Target, 7,8-dihydroneopterin aldolase from a Gammaproteobacteria bacterium: MDTIFIKGIRCQCIIGVYPWEQATTQTLVLDLECAADFSKAAQSDDLNDALDYQKITERIVEHAEASRVKLIETLITQLADILEQEFELNWLRLSLDKGAILQQAKHVGLIIERGSR

Starting binder, a 125-residue nanobody: QVQLVESGGGVVQPGRSLRLSCAASGSTSRIRAMGWYRQAPGKQRELVASIYIIDGHKNYADSVKGRFTISRDNSKNTMYLQMNSLKPEDTAVYYCYAKVSSRGGYGYRNDEDYWGQGTQVTVSS

Predicted structure:
């Protein structure tokens, strides 16, 4: 199954359990992969036959930057629900990267997978 | 099919408030977003406010930010527009709209738009 991807989506988010985290933004980086059949778009060369990459990116950023949830588990789950339901994706894999929040690790993050290929 | 019915329009003095309502009926389970457009005489229809169903995220035109508030009651399939500090420039026919998913896999490009008949708001002294 062919895959479409949008990587390096930067979101300025308020997230975390501590008061200082709720008072300032942190940069989260999201990567999306989803299964797609883009053969019709390839034949027609018509934007209306292609997945709306711009709207997907905009929705991810809109939700994430408006969110005040405490846990990244909550945020990534909400984003997966939006992507699955509003764009009706058959399969998706979404990663959320908090970057270097630990001295001993360069990156800490989550990956969520929905649907089947 | 989705049917949209607006109410709450009228004539008010500048600085006063109105609350518009939009009741949705019919095949409402696939509504992804709802909102309000307005059209003043001799002008093009413009977006006023919108709300996504799943997360409740709201968007406003710059001209109404801080004065208007969109909200939705999921249990009644009813959307509201609270319009405060009304100005003569807000005079228009206000239309409720809904975006309905018409098929999977294509996002918003191929959604069907449904419109109400409109309700007149007139702000004059």
């Amino acid at each position: 199954m062919d895959t479409i991807f949008i990587k390096g989506i930067r979101c300025q988010c308020i997230i975390g359990v501590y008061p200082w985290e709720q008072a300032t933004t942190q940069t989260l980086v999201l990567d999306l992969e989803c299964a797609a059949d883009f053969s019709k778009a390839a034949q027609s060369d018509d934007l209306n036959d292609a997945l709306d990459y711009q709207k997907i990116t905009e929705r991810i950023v809109e939700h994430a930057e408006a969110s005040r949830v405490k846990l990244i588990e909550t945020l990534i789950t909400q984003l997966a629900d939006i992507l699955e339901q509003e764009f009706e994706l058959n399969w998706l894999r979404l990663s959320l990267d908090k970057g270097a929040i630990l001295q001993q690790a360069k990156h800490v993050g989550l990956i969520i997978e929905r649907g089947s290929r | 099919q989705v049917q949209l019915v607006e109410s709450g329009g009228g004539v008010v003095q500048p600085g006063r408030s109105l609350r518009l309502s939009c009741a949705a009926s019919g095949s409402t389970s696939r509504i992804r977003a709802m909102g309000w457009y307005r059209q003043a005489p001799g002008k093009q229809r413009e977006l006023v406010a919108s709300i996504y169903i799943i997360d409740g995220h709201k968007n406003y035109a710059d001209s109404v930010k801080g004065r208007f508030t969109i909200s939705r009651d999921n249990s009644k399939n009813t959307m509201y527009l609270q319009m405060n500090s009304l100005k003569p420039e807000d005079t228009a026919v206000y239309y409720c709209y809904a975006k309905v998913s018409s098929r999977g896999g294509y996002g918003y490009r191929n959604d069907e738009d449904y419109w109400g008949q409109g309700t007149q708001v007139t702000v004059s002294s």

The site was a largely helical, acid-rich surface spanning target L47–A66 and D81–L89. Binder CDR2 initially lay against target R59, E62, H63 and I82, CDR1 touched target E86, and CDR3 reached target L47–K55 and E86–E88. Residues are numbered sequentially along each chain.

All structures and outcomes were computed predictions of the interface, not measurements. Each variant was compared with the parent sequence, the best design up to that point.

## Variant 1

Carrying R103K + G105P, the binder was predicted to bind far more weakly, and it had no reliable pose. In CDR3, R103 had sat near the like-charged target K40, and G105 had grazed target L51, F87 and E88. Lysine kept the charge, while proline may have restricted a backbone that needed glycine's flexibility.

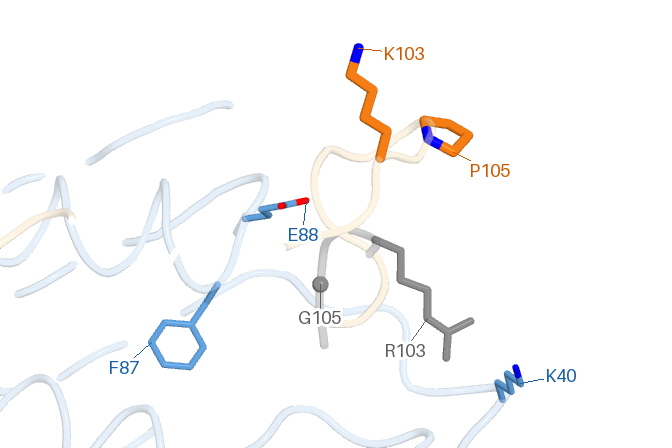
G105P + R103K on the parent's pose near target K40, F87 and E88, with old side chains gray, new ones orange and target residues blue. Dashes in these pictures mark polar contacts in a single prediction; the text counts only contacts that most of the models share.

## Variant 2

Y52Q + R103D sharply lowered predicted affinity, leaving the pose unresolved. Binder Y52 in CDR2 had rested against target R59, and glutamine lacked its aromatic face. Aspartate at 103 might have complemented target K40, but no net benefit emerged.

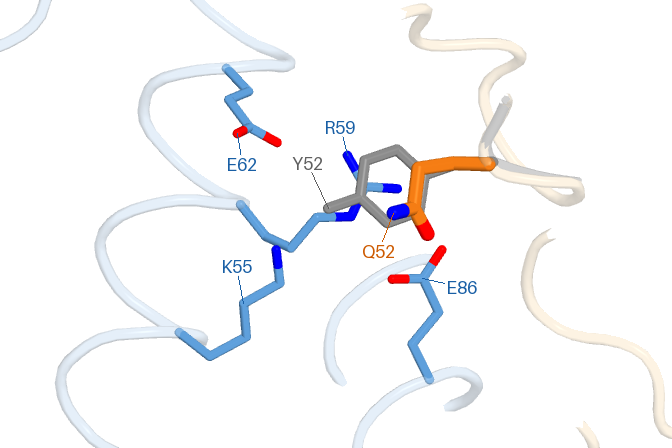
Y52Q on the parent's pose, with target K55, R59, E62 and E86.

## Variant 3

For H57Y + Y106R + R109T, the computed verdict was strongly unfavorable, with no dependable pose. Binder H57 had touched target E62, and Y106 target D49. R109 had formed a salt bridge with target D52 and hydrogen bonds to the backbone of target L47, A50 and L51, which short, neutral threonine probably could not replace.

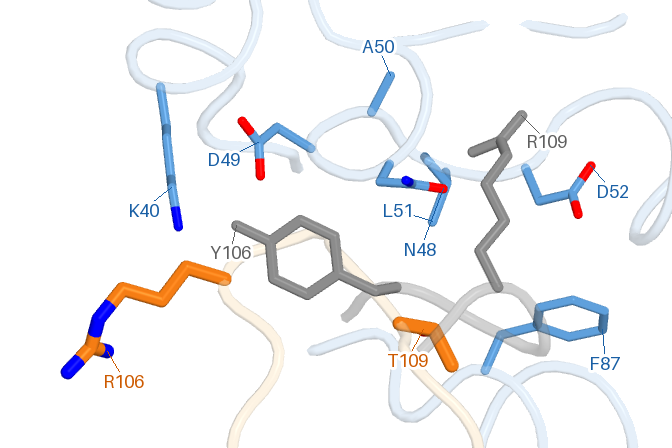
R109T + Y106R on the parent's pose, with target N48–D52 and F87.

## Variant 4

R32Y + I54L was predicted to be beneficial and became the parent sequence. In CDR1, tyrosine lost arginine's hydrogen bond to the target E86 backbone but stayed against that residue. In CDR2, leucine exchanged contact with target E86 for I82 while retaining Q85. This more hydrophobic pairing may have helped, though neither swap was tested alone.

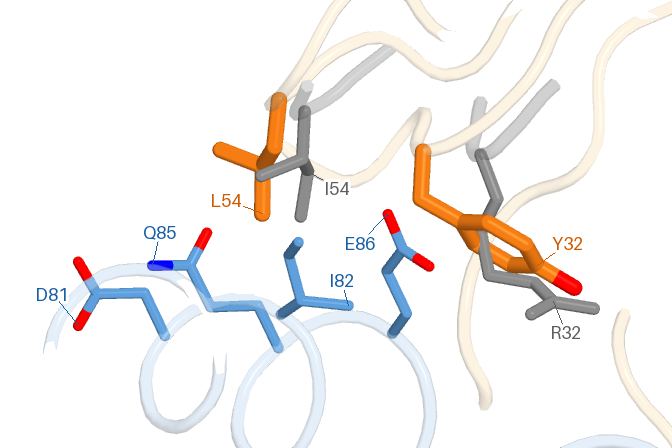
I54L + R32Y beside target D81, I82, Q85 and E86.

## Variant 5

With L54F + N110F, the modelled interaction was much weaker than the parent's, and no credible pose remained. Binder L54 had fitted against target I82 and Q85, where a rigid ring may have been too bulky. N110 in CDR3 had only brushed target N48.

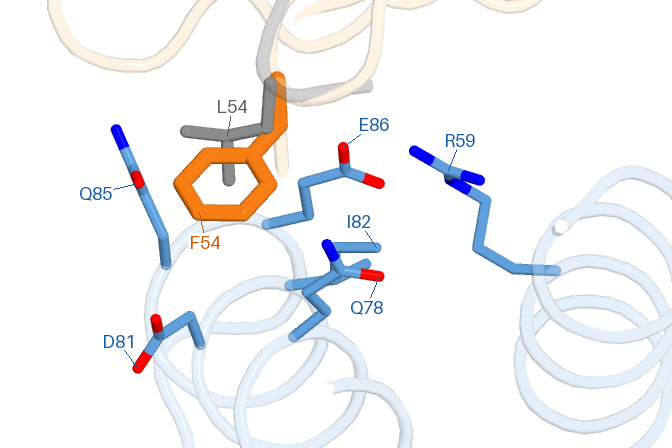
L54F beside target D81, I82, Q85 and E86.

## Variant 6

Y32N + R109K reduced predicted affinity and shifted the pose. Asparagine still touched target E86, but lysine merely grazed target N48, losing arginine's bonds to target L47, A50 and D52. Positive charge alone apparently did not substitute for arginine's branched hydrogen-bonding group. Binder K99 also approached the like-charged target K55.

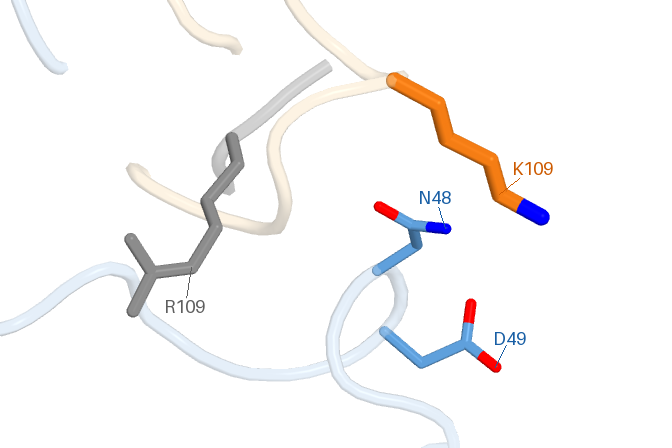
R109K near target N48 and D49, with the parent laid onto the new pose.

## Variant 7

The prediction for Y32K + Y52K was markedly unfavorable, and the binder could not be placed reliably. Both tyrosines had contacted target E86, and Y52 also lay against target R59. Lysines might have suited the glutamate, but they removed both rings and probably put positive charge near the arginine.

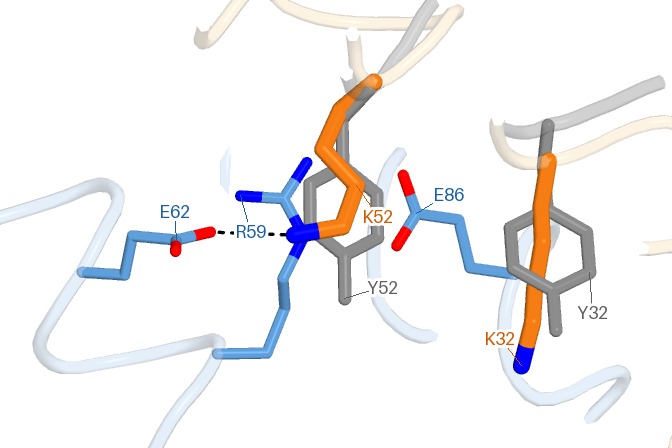
Y52K + Y32K near target R59, E62 and E86.

## Variant 8

H57R + S102K proved highly detrimental in the model and gave no settled pose. Binder H57 had leaned on target E62, and S102 in CDR3 had skimmed target E88. Both new cations seemed suited to these acidic neighbors, so the earlier contacts did not explain the loss.

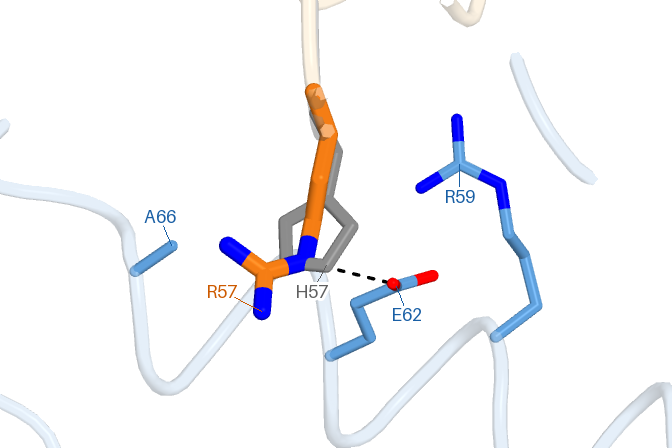
H57R near target R59, E62 and A66.

## Variant 9

Bearing D55E + Y108K, the binder was expected to bind far more weakly than the parent. Binder E55 kept aspartate's salt bridge to target R59 but lost the hydrogen bond to target H63 and approached the like-charged target E86, suggesting that it was too long. K108 left target D49 and bonded to the backbone of target L47 and A50. The pose shifted, and binder H57 lost target E62.

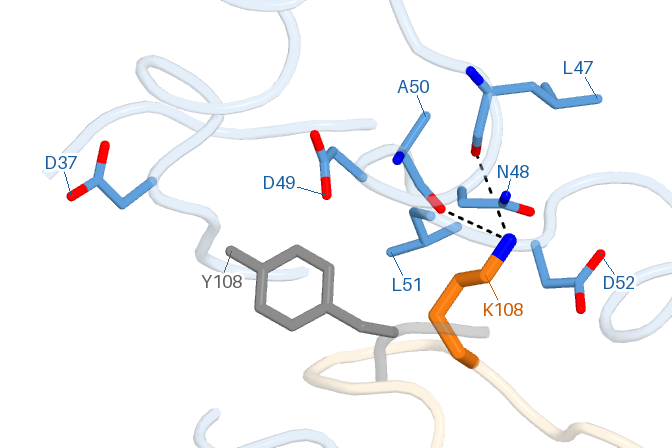
Y108K beside target L47–D52.

## Variant 10

Y52A + N59H + Y106F cut predicted affinity steeply, with no trustworthy pose. Alanine removed the ring that had met target R59 and E86, a plausible cause. Binder N59 had only grazed target E62, while Y106, which lost just its hydroxyl, had lain against target A35, A36 and N90.

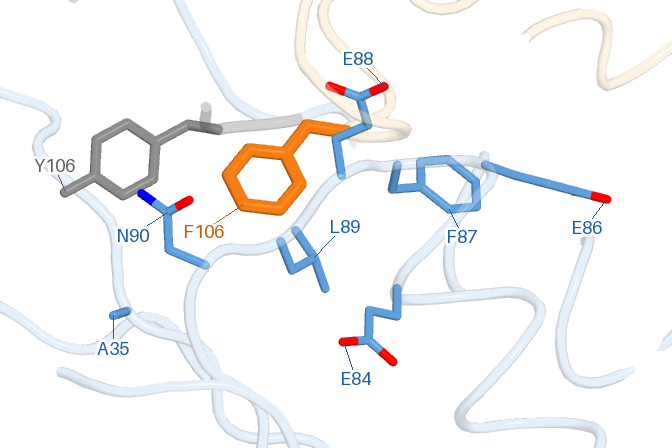
Y106F on the parent's pose, with target A35, L89 and N90.

## Variant 11

For R30Y + Y106G, the computed verdict was neutral, and the parent was retained. Tyrosine gave up the CDR1 salt bridge to target E88. Position 106 left target A35, A36 and N90 and hydrogen-bonded through its backbone to target K55 and E86. Binder Y32 and D111 also engaged target K55, so gains may have offset losses.

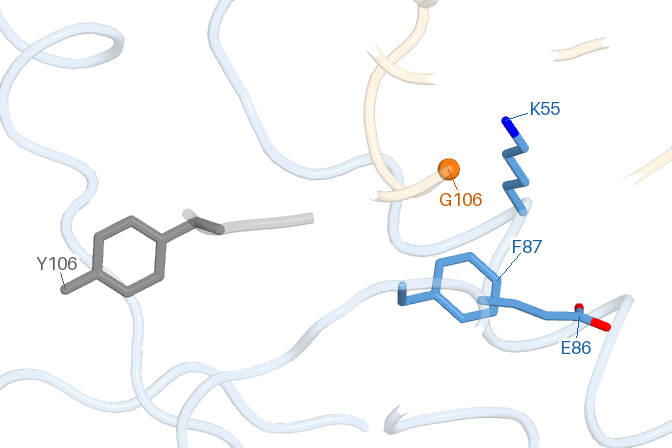
Y106G near target K55, E86 and F87, with the parent laid onto the new pose.

## Variant 12

N59T + N110L was predicted to be detrimental. Binder position 59 lost its marginal contact with target E62, while leucine lay more closely against target N48 than asparagine had. These small changes did not clearly account for the decline.

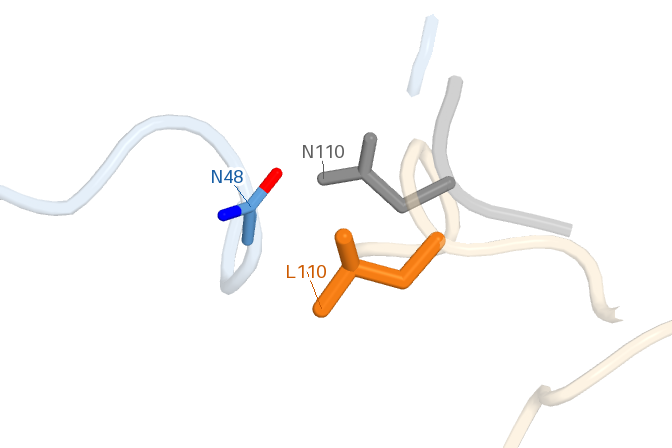
N110L beside target N48, with the parent laid onto the new pose.

## Variant 13

Carrying H57Y + Y106I, the binder formed a stronger modelled interaction, and both swaps were carried forward. The larger ring at 57 kept target E62 and reached A66. I106 left target A35, A36 and N90 and made the same backbone bonds as glycine had, while also nestling against target K55, E86 and F87. That added nonpolar contact may have helped, although the two swaps were not separated. Binder Y32 gained a hydrogen bond to target K55.

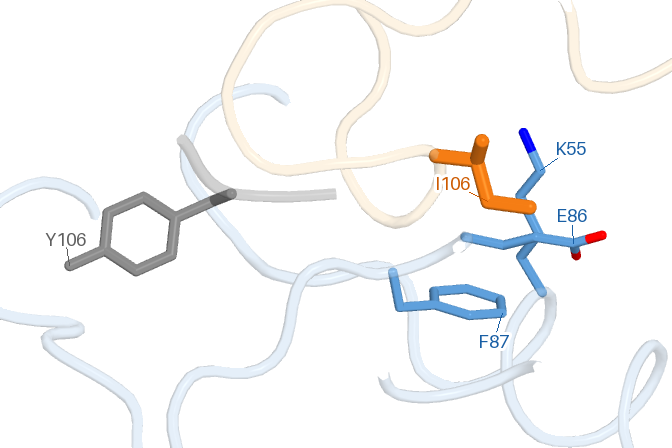
Y106I against target K55, E86 and F87, with the parent laid onto the new pose.

## Variant 14

Y32N + G107L lowered predicted affinity. Binder position 32 traded its hydrogen bond to target K55 for contact with target E86. Position 107 lost its backbone bond to target D52, and leucine only brushed target F87. The pose moved and I106 lost its backbone bonds, suggesting that this CDR3 arrangement needed glycine at 107, tyrosine at 32, or both.

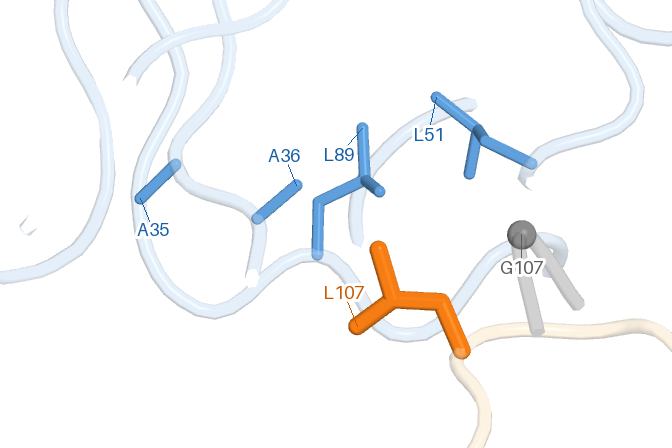
G107L near target A35, A36, L51 and L89, with the parent laid onto the new pose.

## Variant 15

The computed verdict on L54R + D111T was strongly unfavorable, and the pose became uncertain. Arginine introduced charge where leucine had met target I82, Q85 and E86, and threonine could not keep the CDR3 salt bridge to target K55. Either could have contributed.

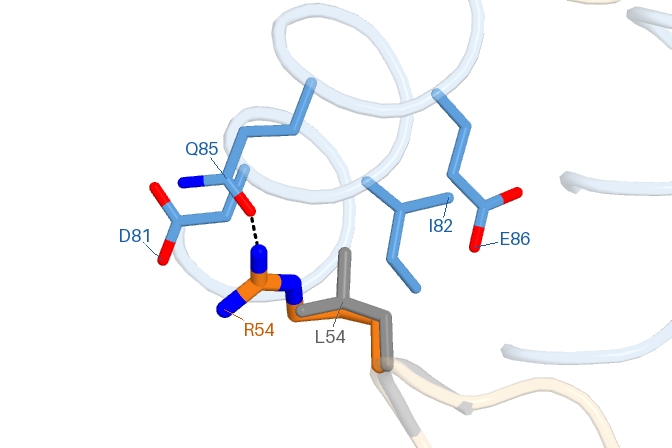
L54R beside target D81, I82, Q85 and E86.

## Variant 16

G104M + R109Y was highly detrimental to predicted binding. G104 had skimmed target F87 and E88, whereas methionine found no lasting contact. Y109 lay against target K55 and F87, abandoning arginine's salt bridge to target D52 and its backbone bonds. It may have displaced binder I106, which lost its hold on target K55.

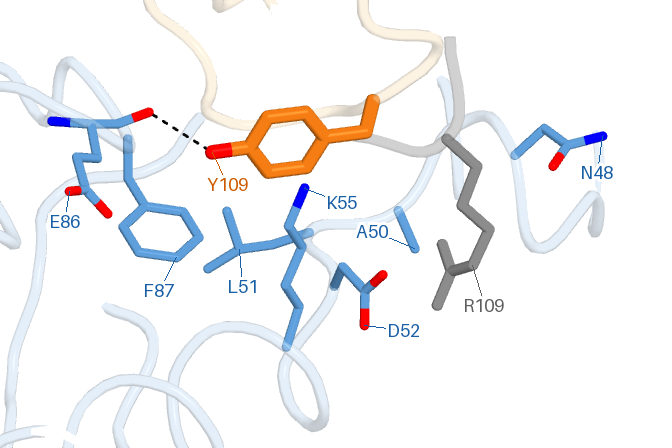
R109Y with target A50, D52, K55 and F87.

## Variant 17

With D55Y + G104A, the modelled interaction was weaker than the parent's. Tyrosine reached target Q78 and hydrogen-bonded to target D81, but forfeited the salt bridge to target R59 and the hydrogen bond to target H63. A104 made no persistent contact, and I106 again lost target K55. The broader tyrosine contact apparently did not compensate.

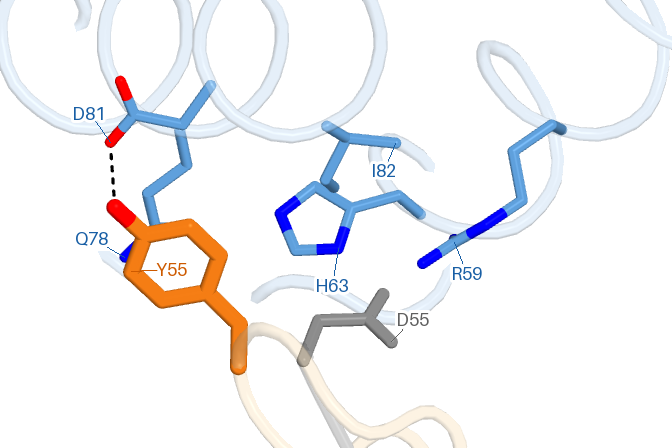
D55Y among target R59, H63, Q78, D81 and I82.

## Variant 18

S101A + S102Y + D111E raised predicted affinity and was retained. S101 had only grazed target E88, whereas alanine sat against target E86 and E88. Position 102, previously unengaged, now lay against target D52, K55 and F87, hydrogen-bonding to D52 and to the E86 backbone. E111 lost the salt bridge to target K55.

The pose shifted, giving binder R103 a salt bridge to target E88 and G104 a backbone bond to target F87. Y102 plausibly took over the site held by I106, but its contribution was not isolated.

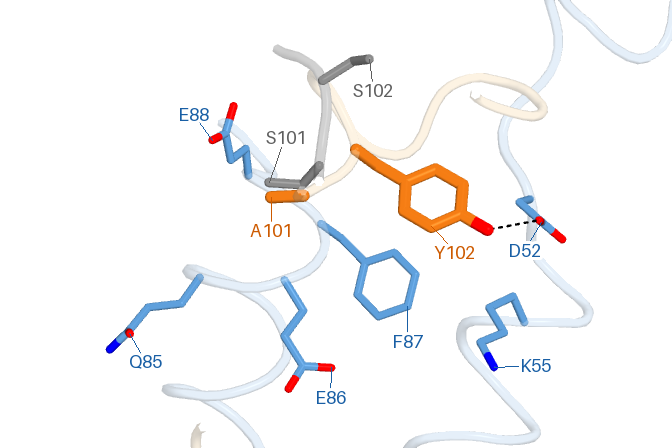
S102Y + S101A near target D52, K55 and E86–E88, with the parent laid onto the new pose.

## Final design and site preferences

Variant 18 was the best overall, carrying R32Y + I54L + H57Y + S101A + S102Y + Y106I + D111E. Its predicted binding was far better than that of the starting design, with moderate confidence in the interface.

Final sequence: QVQLVESGGGVVQPGRSLRLSCAASGSTSRIYAMGWYRQAPGKQRELVASIYILDGYKNYADSVKGRFTISRDNSKNTMYLQMNSLKPEDTAVYYCYAKVAYRGGIGYRNEEDYWGQGTQVTVSS

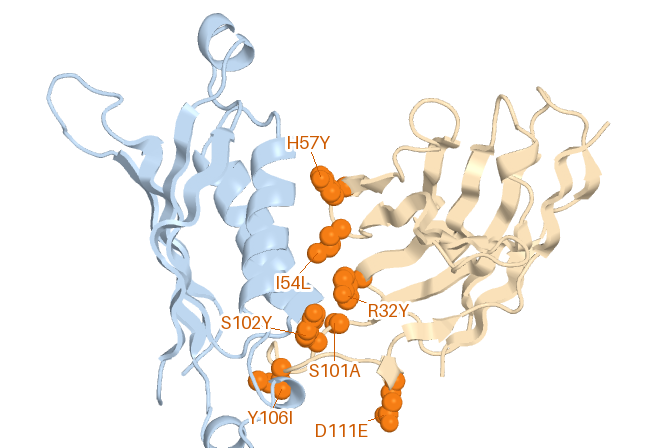
The final complex, with the target pale blue, the binder pale orange and side chains differing from the start as orange spheres.

In CDR2, the predictions favored a short acid at binder 55 for target R59 and H63, leucine at 54 against target I82 and Q85, and tyrosines at 52 and 57 along target K55, R59, E62 and A66. In CDR1, they favored tyrosine at 32 against target E86. Binder R30 and R103 supplied salt bridges to target E88.

In CDR3, they favored alanine at 101, tyrosine at 102 against target D52, K55 and F87, and isoleucine at 106, which ended beside target D49–L51. Glycines at 104, 105 and 107 made backbone bonds to target A50, D52, F87 and E88.

The predictions argued against replacing those glycines, removing the rings at binder 32 or 52, altering binder D55, or placing an aromatic or charged residue at 54. Every variant replacing R109 also fared worse, although that residue was not among the final contacts. Because all swaps were made in combination, these preferences remained inferences.